# Redesigning an antibody against a CFEM domain-containing protein

Our target is a CFEM domain-containing protein from Sordariomycetes.

Target sequence: MQFKTVLVALVAAVASAQDISKIPICAISCFLNNTSGTGCSSVFDFKCLCGNAPYFGRVQACATTACSAADQAKTLAWAKGTCSSVGVPLPE

Starting antibody Fv: VH: QVQLVQSGAEVKKPGASVKVSCKAFGYDFRYFYIHWVRQAPGQGLEWVGWIAIENGETRYAQKFQGRVTMTRDTSISTAYMELSRLRSDDTAVYYCARAYAIQRNILDSWGQGTMVTVSS VL: DIQMTQSPSSVSASVGDRVTIACQASQYISYKLNWYQQRPGKAPQLLIYAGDSLYSGVPSRFSGSGSGTDFTLTINSLQPEDFATYYCQQSYSEPVTFGGGTKLEIK

The two are predicted to dock like this:
Amino acid sequence: MQFKTVLVALVAAVASAQDISKIPICAISCFLNNTSGTGCSSVFDFKCLCGNAPYFGRVQACATTACSAADQAKTLAWAKGTCSSVGVPLPE
Amino acid sequence: QVQLVQSGAEVKKPGASVKVSCKAFGYDFRYFYIHWVRQAPGQGLEWVGWIAIENGETRYAQKFQGRVTMTRDTSISTAYMELSRLRSDDTAVYYCARAYAIQRNILDSWGQGTMVTVSS
Amino acid sequence: DIQMTQSPSSVSASVGDRVTIACQASQYISYKLNWYQQRPGKAPQLLIYAGDSLYSGVPSRFSGSGSGTDFTLTINSLQPEDFATYYCQQSYSEPVTFGGGTKLEIK
Repeated sequence: MQFKTVLVALVAAVASAQDISKIPICAISCFLNNTSGTGCSSVFDFKCLCGNAPYFGRVQACATTACSAADQAKTLAWAKGTCSSVGVPLPE
Repeated sequence: QVQLVQSGAEVKKPGASVKVSCKAFGYDFRYFYIHWVRQAPGQGLEWVGWIAIENGETRYAQKFQGRVTMTRDTSISTAYMELSRLRSDDTAVYYCARAYAIQRNILDSWGQGTMVTVSS
Repeated sequence: DIQMTQSPSSVSASVGDRVTIACQASQYISYKLNWYQQRPGKAPQLLIYAGDSLYSGVPSRFSGSGSGTDFTLTINSLQPEDFATYYCQQSYSEPVTFGGGTKLEIK
């Protein structure tokens, strides 16, 4: 499977292990489009991504324009919960 | 700004095939699945299947297995559904709808629908 | 296959009323239940996803609740544009399945 196909397969596996259905839809493109320069192998490899503070800075900035205040708060909570669950917690 | 635009209405005879197109605008087509859902006149919604745009993988409802083919052309951001050996009970509006690949069964935007009429 | 049972099949109500629509799955689906609105002659539109999450641009008078097998869509203070048919849909597994619909009519 090529890297592009790995996105689809890994997303299915990540969805079953992490509560991916709860990501606010407005924020999904923020997570997908800001992975450049992370060195991570997939767009939802959170063991890798959670160690990249610039990535989450870009996601947060994106969500500020793409989401309501309520959905921005939900996006942050989701990211914190997910990074805790993979053992690489985000700063408080 | 997200929009799915479907091809026009079709009138077909039993035994024929129909191919409906769904052109995507305003988003990165490759991050999505396209679902096909139909609605017979006066009836509810019935799932036909999905196609994963990135790799072309498909899943069909069992009743359509062997009669439906879903494809896509990423160069023109277009998904297709072809239904063969048409019967009168295939008469319905056929919708395409998108889902983010990571939320593959949440249908967040829908096309306008394509009426397919199968009559003798 | 997961069957989705919606009730009532129709309801008459007035502008300003509060309406509740129920949806029951034939087996456990966690919170993976979506709600759609379909106005006459139009395509369905997403209202609520993942049980209780409001889709972008949907008014806050719409809310969803429930998990497991029993789910509810609530519309507070009905507006004229809310008279439509509402569908629930499970997103837990393929085949994707919908409830039979609830037609909300003006009294």

Every structure and binding effect we discuss is a computer prediction rather than a measurement.

## Trial 1: leucine in place of heavy-chain Asp108, lysine and histidine in place of light-chain Tyr31 and Tyr55

We take the starting design as our reference, numbering each chain sequentially. Asp108 and Tyr55 both rest on target Ile25, while Tyr31 hydrogen-bonds to target Asp19 and lies against target Lys22. The variant scores far below the reference. It has no reliable pose, so we cannot tell which change is responsible.

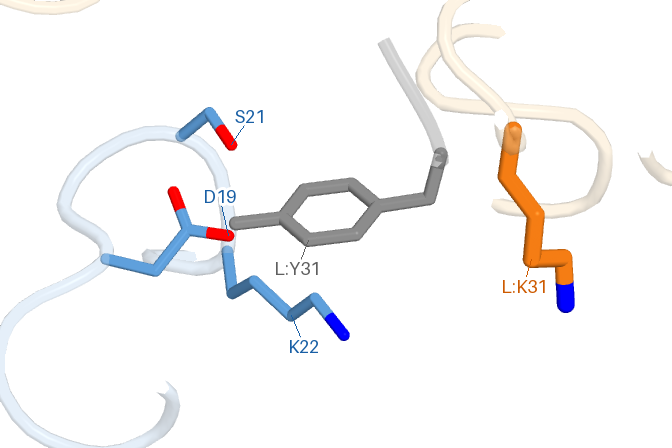
Lysine (new, orange) in place of light-chain Tyr31 (old, gray), with target Asp19, Ser21 and Lys22 (blue). In every panel, a dashed line is a polar contact in that particular model; some don't hold up in repeat predictions, and the text doesn't count them.

## Trial 2: threonine and phenylalanine in place of heavy-chain Asp28 and Asp108

Asp28 makes no lasting contact, and Asp108 holds its charge against target Ile25. The predicted effect is positive, and both changes enter the reference. Phe108 now meets that isoleucine, Thr28 grazes target Asn33, and heavy-chain Tyr31 reaches target Val43. A nonpolar ring plausibly suits isoleucine better than a carboxylate does, though neither change is tested alone.

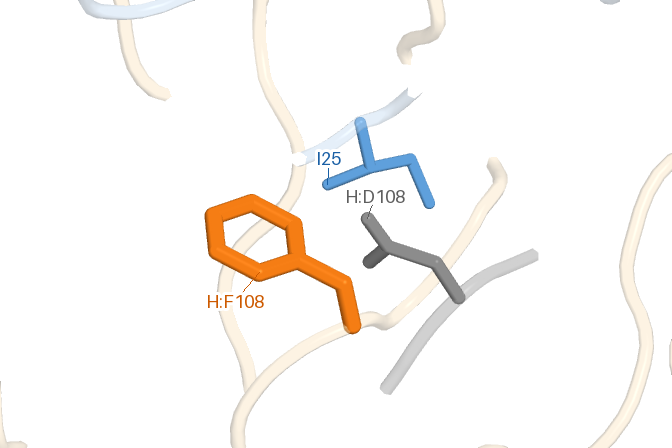
Phenylalanine in place of heavy-chain Asp108, with target Ile25.

## Trial 3: arginine in place of light-chain Tyr31

In our updated reference, this CDR-L1 tyrosine only brushes target Asp19. The variant scores about level, so we keep tyrosine. Arginine brings its positive charge near target Lys22, while light-chain Ser53 gains a hydrogen bond to that lysine. Perhaps the two effects cancel.

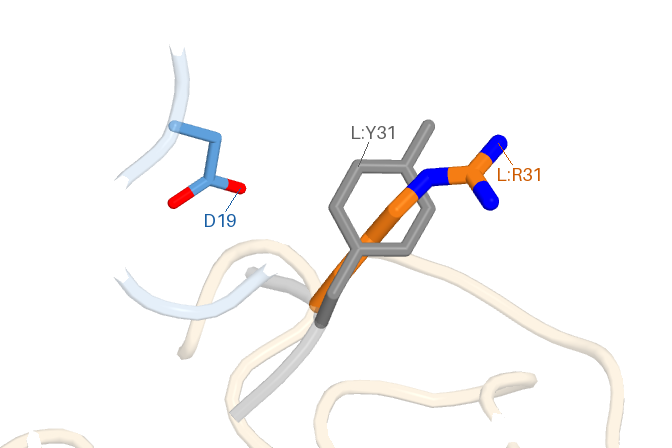
Arginine in place of light-chain Tyr31, with target Asp19.

## Trial 4: arginine in place of heavy-chain Tyr31, isoleucine in place of light-chain Asp52

This tyrosine, in CDR-H1, covers target Leu32 and Val43, and Asp52 forms a salt bridge with target Lys22. The predicted effect is strongly negative. We get no dependable pose, but adding charge beside a nonpolar patch and removing a charge pair could both hurt.

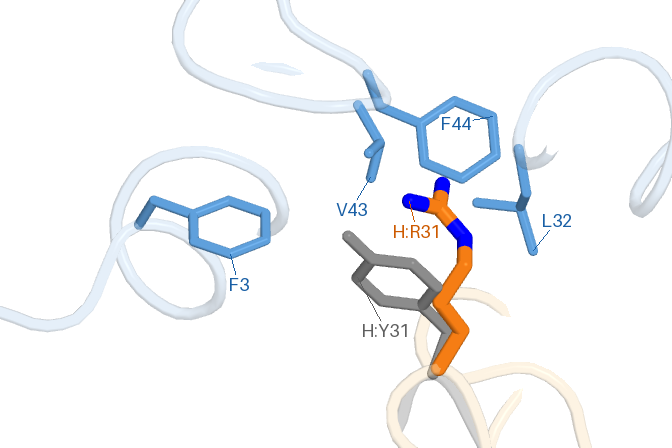
Arginine in place of heavy-chain Tyr31, overlaid on the earlier pose, with target Leu32, Val43 and Phe44.

## Trial 5: histidine in place of heavy-chain Tyr100, glutamine and histidine in place of light-chain Tyr49 and Tyr55

All three tyrosines touch target Ile25. Tyr49, a framework residue, also hydrogen-bonds to its backbone, and Tyr100 extends to target Ile28 and Leu32. This design scores far below the reference. Gln49 bonds instead to the backbone of target Ser21 and Ile23, His100 no longer reaches target Leu32, and heavy-chain Tyr31 loses its packing. The new hydrogen bonds apparently cannot make up for thinner hydrophobic cover.

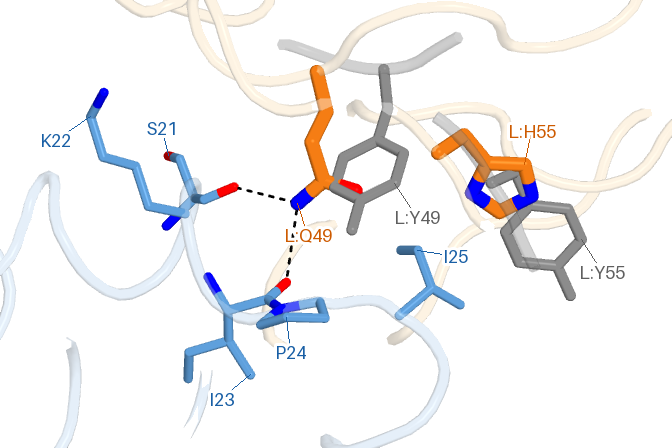
Glutamine and histidine in place of light-chain Tyr49 and Tyr55, with target Ser21 through Ile25.

## Trial 6: asparagine in place of heavy-chain Tyr27, tryptophan in place of light-chain Tyr55

Tyr27, in CDR-H1, skims target Asn33, and Tyr55, in CDR-L2, leans on target Ile25. The predicted effect is roughly neutral, and the reference stands. Both replacements keep those contacts, suggesting that the larger ring fits but adds little.

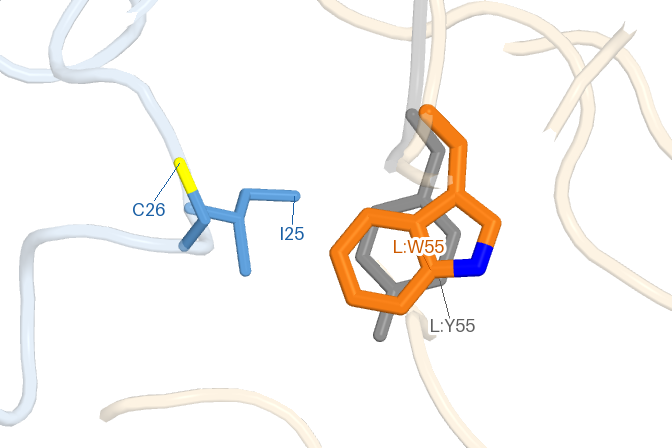
Tryptophan in place of light-chain Tyr55, with target Ile25 and Cys26.

## Trial 7: glutamine in place of light-chain Asp52

Here we change only the CDR-L2 aspartate that pairs with target Lys22. The result scores below the reference. Glutamine hardly reaches the lysine, and a neutral amide cannot form a salt bridge, which probably explains the cost.

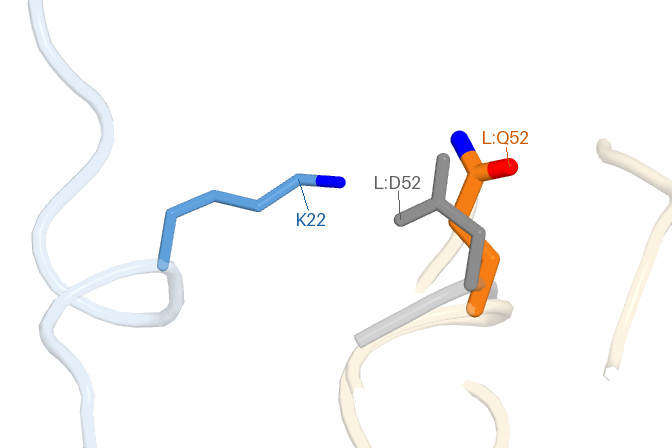
Glutamine in place of light-chain Asp52, with target Lys22.

## Trial 8: tryptophan and histidine in place of heavy-chain Gln103 and Ile106

In CDR-H3, Gln103 hydrogen-bonds to the backbone of target Ile20, Ser21 and Ile23, while Ile106 lightly touches target Ser21 and Ile25. We see a large negative predicted effect, and the antibody cannot be placed with confidence. Glutamine's amide both donates and accepts hydrogen bonds, a role tryptophan probably cannot fill, though the histidine may also contribute.

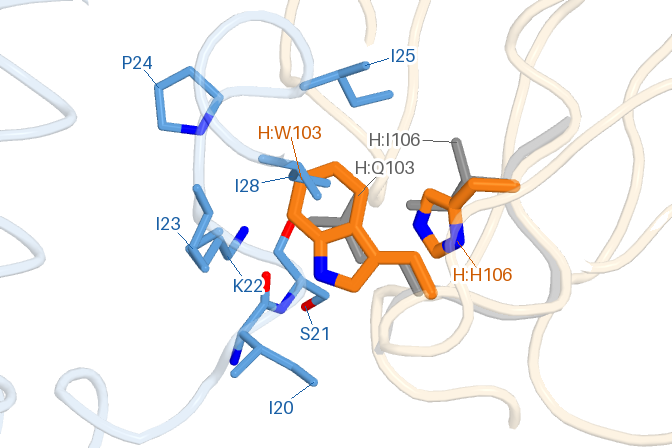
Tryptophan and histidine in place of heavy-chain Gln103 and Ile106, with target Ile20 through Ile25.

## Trial 9: methionine and phenylalanine in place of heavy-chain Glu54 and Tyr100

Glu54, in CDR-H2, has no stable partner in the reference, whereas Tyr100, in CDR-H3, spans target Ile25, Ile28 and Leu32. The pair scores about the same and is not retained. Met54 finds no partner either, and Phe100 preserves the packing, so the ring seems to matter more than the hydroxyl.

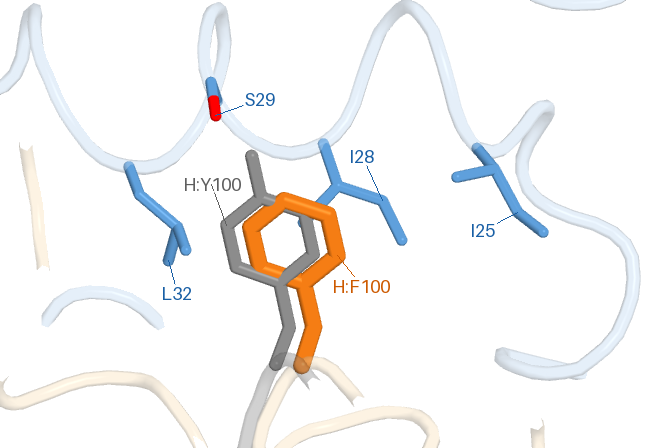
Phenylalanine in place of heavy-chain Tyr100, with target Ile25, Ile28 and Leu32.

## Trial 10: tyrosine in place of heavy-chain Gln103, tryptophan in place of light-chain Tyr55

Recall that Gln103 bonds to the target backbone and Tyr55 contacts target Ile25. The variant scores far below the reference, with no trustworthy pose. Because Trp55 is tolerated in trial 6, suspicion falls on losing the glutamine.

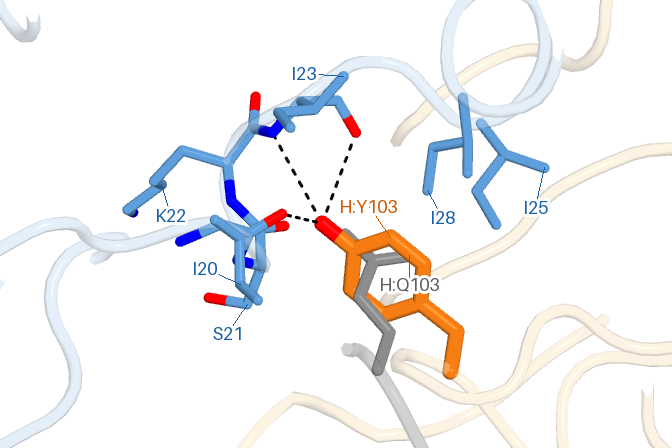
Tyrosine in place of heavy-chain Gln103, with target Ile20, Ser21 and Ile23.

## Trial 11: methionine in place of light-chain Asp52

We return to the salt bridge with target Lys22. The predicted effect is negative. Methionine makes no lasting contact, and the backbone of light-chain Ala50 loses its hydrogen bond to that lysine. As with glutamine, the missing negative charge is the likely cause.

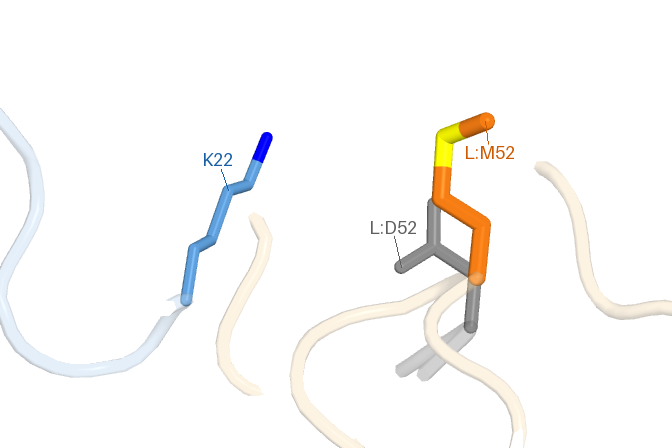
Methionine in place of light-chain Asp52, with target Lys22.

## Trial 12: phenylalanine and valine in place of heavy-chain Thr28 and Tyr100

Thr28 just reaches target Asn33, and Tyr100 lies along the target helix at Ile25, Ile28 and Leu32. This combination scores below the reference. Val100 retains only target Ile28, Phe28 holds no contact, and heavy-chain Tyr31 loses target Val43. Valine may be too short for this surface.

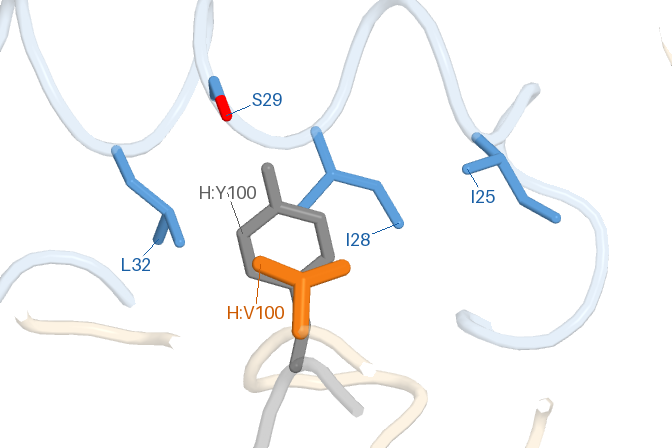
Valine in place of heavy-chain Tyr100, with target Ile25, Ile28 and Leu32.

## Trial 13: tryptophan, methionine and leucine in place of heavy-chain Tyr31, Glu54 and Ile106

Tyr31 sits on target Leu32 and Val43, Glu54 is unengaged, and Ile106 grazes target Ser21 and Ile25. Together, the changes have a negative predicted effect. Trp31 keeps the same partners, Met54 stays unengaged, and Leu106 settles against target Ile25, while light-chain Ala50 loses target Ser21. These contacts do not clearly explain the decline.

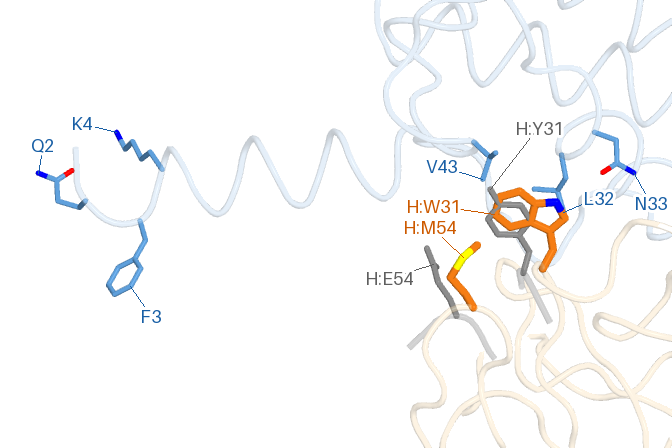
Tryptophan and methionine in place of heavy-chain Tyr31 and Glu54, with target Lys4, Leu32 and Val43.

## Trial 14: phenylalanine in place of heavy-chain Gln103

Now the glutamine that bonds to target Ile20, Ser21 and Ile23 changes alone. The predicted effect is strongly negative, and no reliable pose emerges. This change is enough by itself, presumably because the ring is bulky and cannot make those backbone hydrogen bonds.

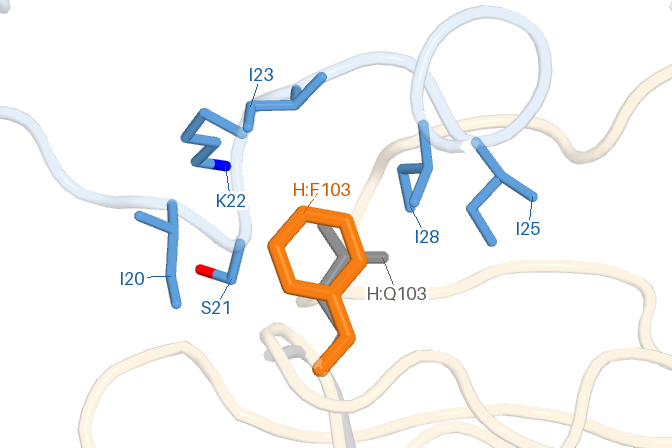
Phenylalanine in place of heavy-chain Gln103, with target Ile20, Ser21 and Ile23.

## Trial 15: phenylalanine in place of heavy-chain Gln103, methionine in place of light-chain Tyr49

Both original residues hydrogen-bond to the target backbone, Gln103 around target Ser21 and Tyr49 at target Ile25. The design scores far below the reference, and its pose is uncertain. Phe103 alone has a similar effect, so we learn little about methionine.

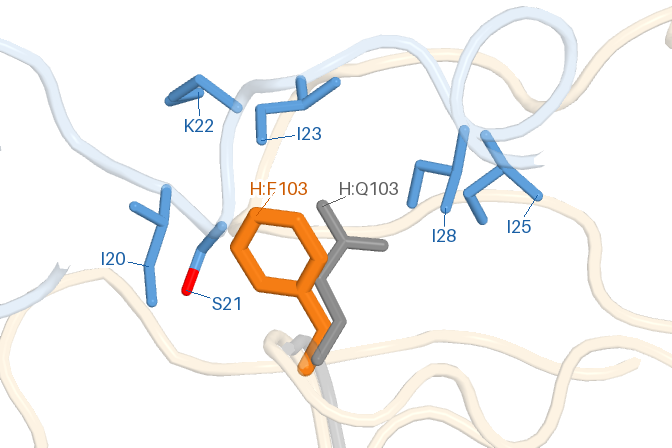
Phenylalanine in place of heavy-chain Gln103, overlaid on the earlier pose, with target Ile20, Ser21 and Ile23.

## Trial 16: isoleucine, tyrosine and leucine in place of heavy-chain Arg30, Asn55 and Ile102

Of these, only Ile102, in CDR-H3, steadily touches the target, at Ile20, Ile28 and Phe44. The predicted effect is negative. Leu102 trades target Ile20 for Leu32, and the other replacements remain unengaged. Heavy-chain Tyr100 gains target Ser29, but heavy-chain Tyr31 loses target Val43. Leucine's different branching may fit less well, although we cannot isolate it.

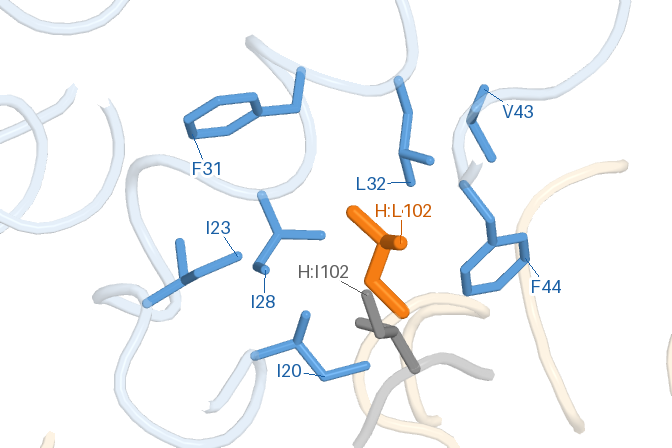
Leucine in place of heavy-chain Ile102, with target Ile20, Ile28, Leu32 and Phe44.

## Trial 17: asparagine in place of light-chain Tyr31

This tyrosine still makes only glancing contact with target Asp19. The variant scores above the reference and replaces it. Asn31 hydrogen-bonds to target Asp19 and Ser21, and light-chain Lys32 gains a salt bridge to that aspartate. Light-chain Ser53 bonds to target Lys22, although light-chain Ala50 stops packing against it. A small, neutral amide seems to let this polar network form.

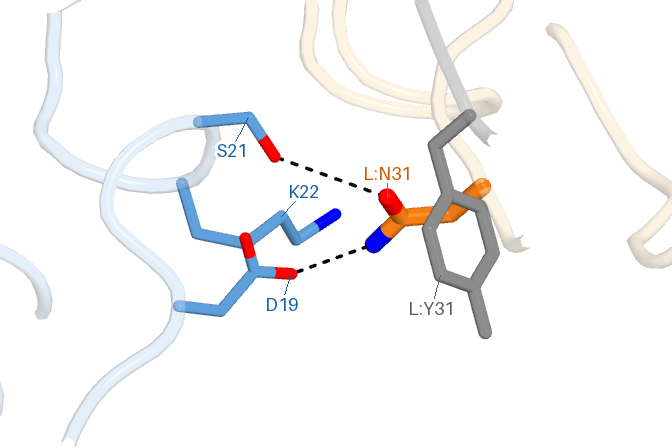
Asparagine in place of light-chain Tyr31, with target Asp19, Ser21 and Lys22.

## Trial 18: leucine in place of heavy-chain Phe32 and Ala101, tyrosine in place of heavy-chain Ile102

Phe32 and Ala101 have no lasting contacts, while Ile102 now touches target Ile20, Ile23, Ile28 and Phe44. The predicted effect is positive, and we keep all three changes.

Tyr102 holds those partners, adds target Leu32, Val43 and Phe46, and hydrogen-bonds to that valine's backbone. Leu101 reaches target Leu32 and Phe44. Heavy-chain Leu32 stays unengaged, and light-chain Asn31 loses its bond to target Ser21. Fuller coverage of the hydrophobic patch probably explains the gain, but the credit belongs to the set.

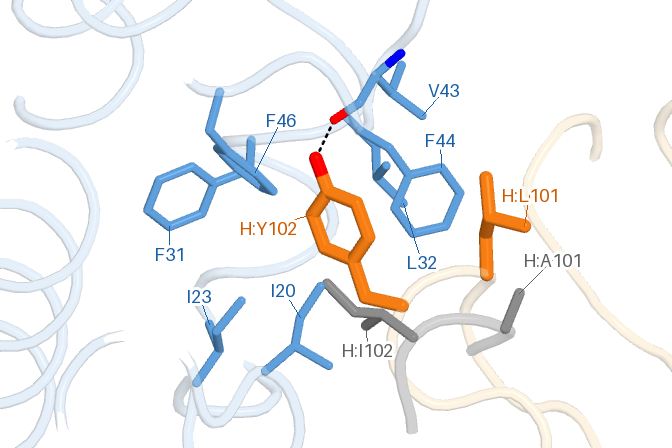
Leucine and tyrosine in place of heavy-chain Ala101 and Ile102, with target Leu32, Val43, Phe44 and Phe46.

## What this target wants from a binder

Our best design combines the changes from trials 2, 17 and 18. It scores far above the start, and its interface is predicted with confidence.

Final sequence: VH: QVQLVQSGAEVKKPGASVKVSCKAFGYTFRYLYIHWVRQAPGQGLEWVGWIAIENGETRYAQKFQGRVTMTRDTSISTAYMELSRLRSDDTAVYYCARAYLYQRNILFSWGQGTMVTVSS VL: DIQMTQSPSSVSASVGDRVTIACQASQYISNKLNWYQQRPGKAPQLLIYAGDSLYSGVPSRFSGSGSGTDFTLTINSLQPEDFATYYCQQSYSEPVTFGGGTKLEIK

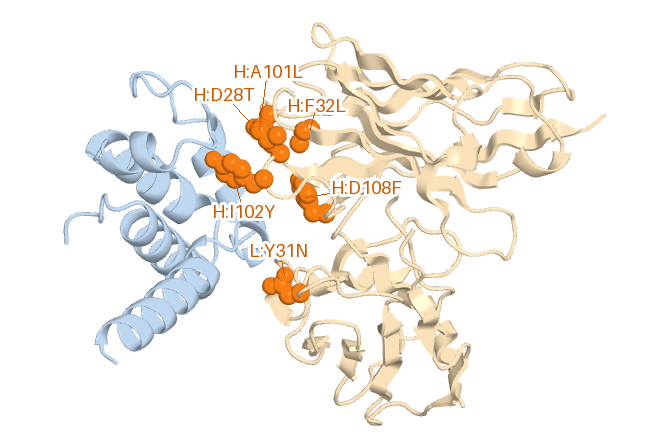
The final complex, with the target pale blue, the antibody pale orange and changed side chains as orange spheres.

So what do the predictions favor? First, broad cover for the target's hydrophobic face, including Ile28, Leu32, Val43 and Phe44. That means an aromatic ring at heavy-chain position 100, where tyrosine and phenylalanine both appear to serve, alongside heavy-chain Tyr31, Leu101 and Tyr102. Around target Ile25, the favored design adds the rings of heavy-chain Phe108 and light-chain Tyr49 and Tyr55.

Second, they favor precise polar partners from target Asp19 to Ile23: heavy-chain Gln103 for the backbone, light-chain Asn31 and Lys32 for target Asp19, and negatively charged light-chain Asp52, helped by neighboring Ser53, for target Lys22.

They argue against aromatic residues at heavy-chain position 103 and neutral ones at light-chain position 52. More tentatively, since the evidence comes from combined changes, they discourage shrinking the rings on the hydrophobic face or replacing them with polar or charged side chains.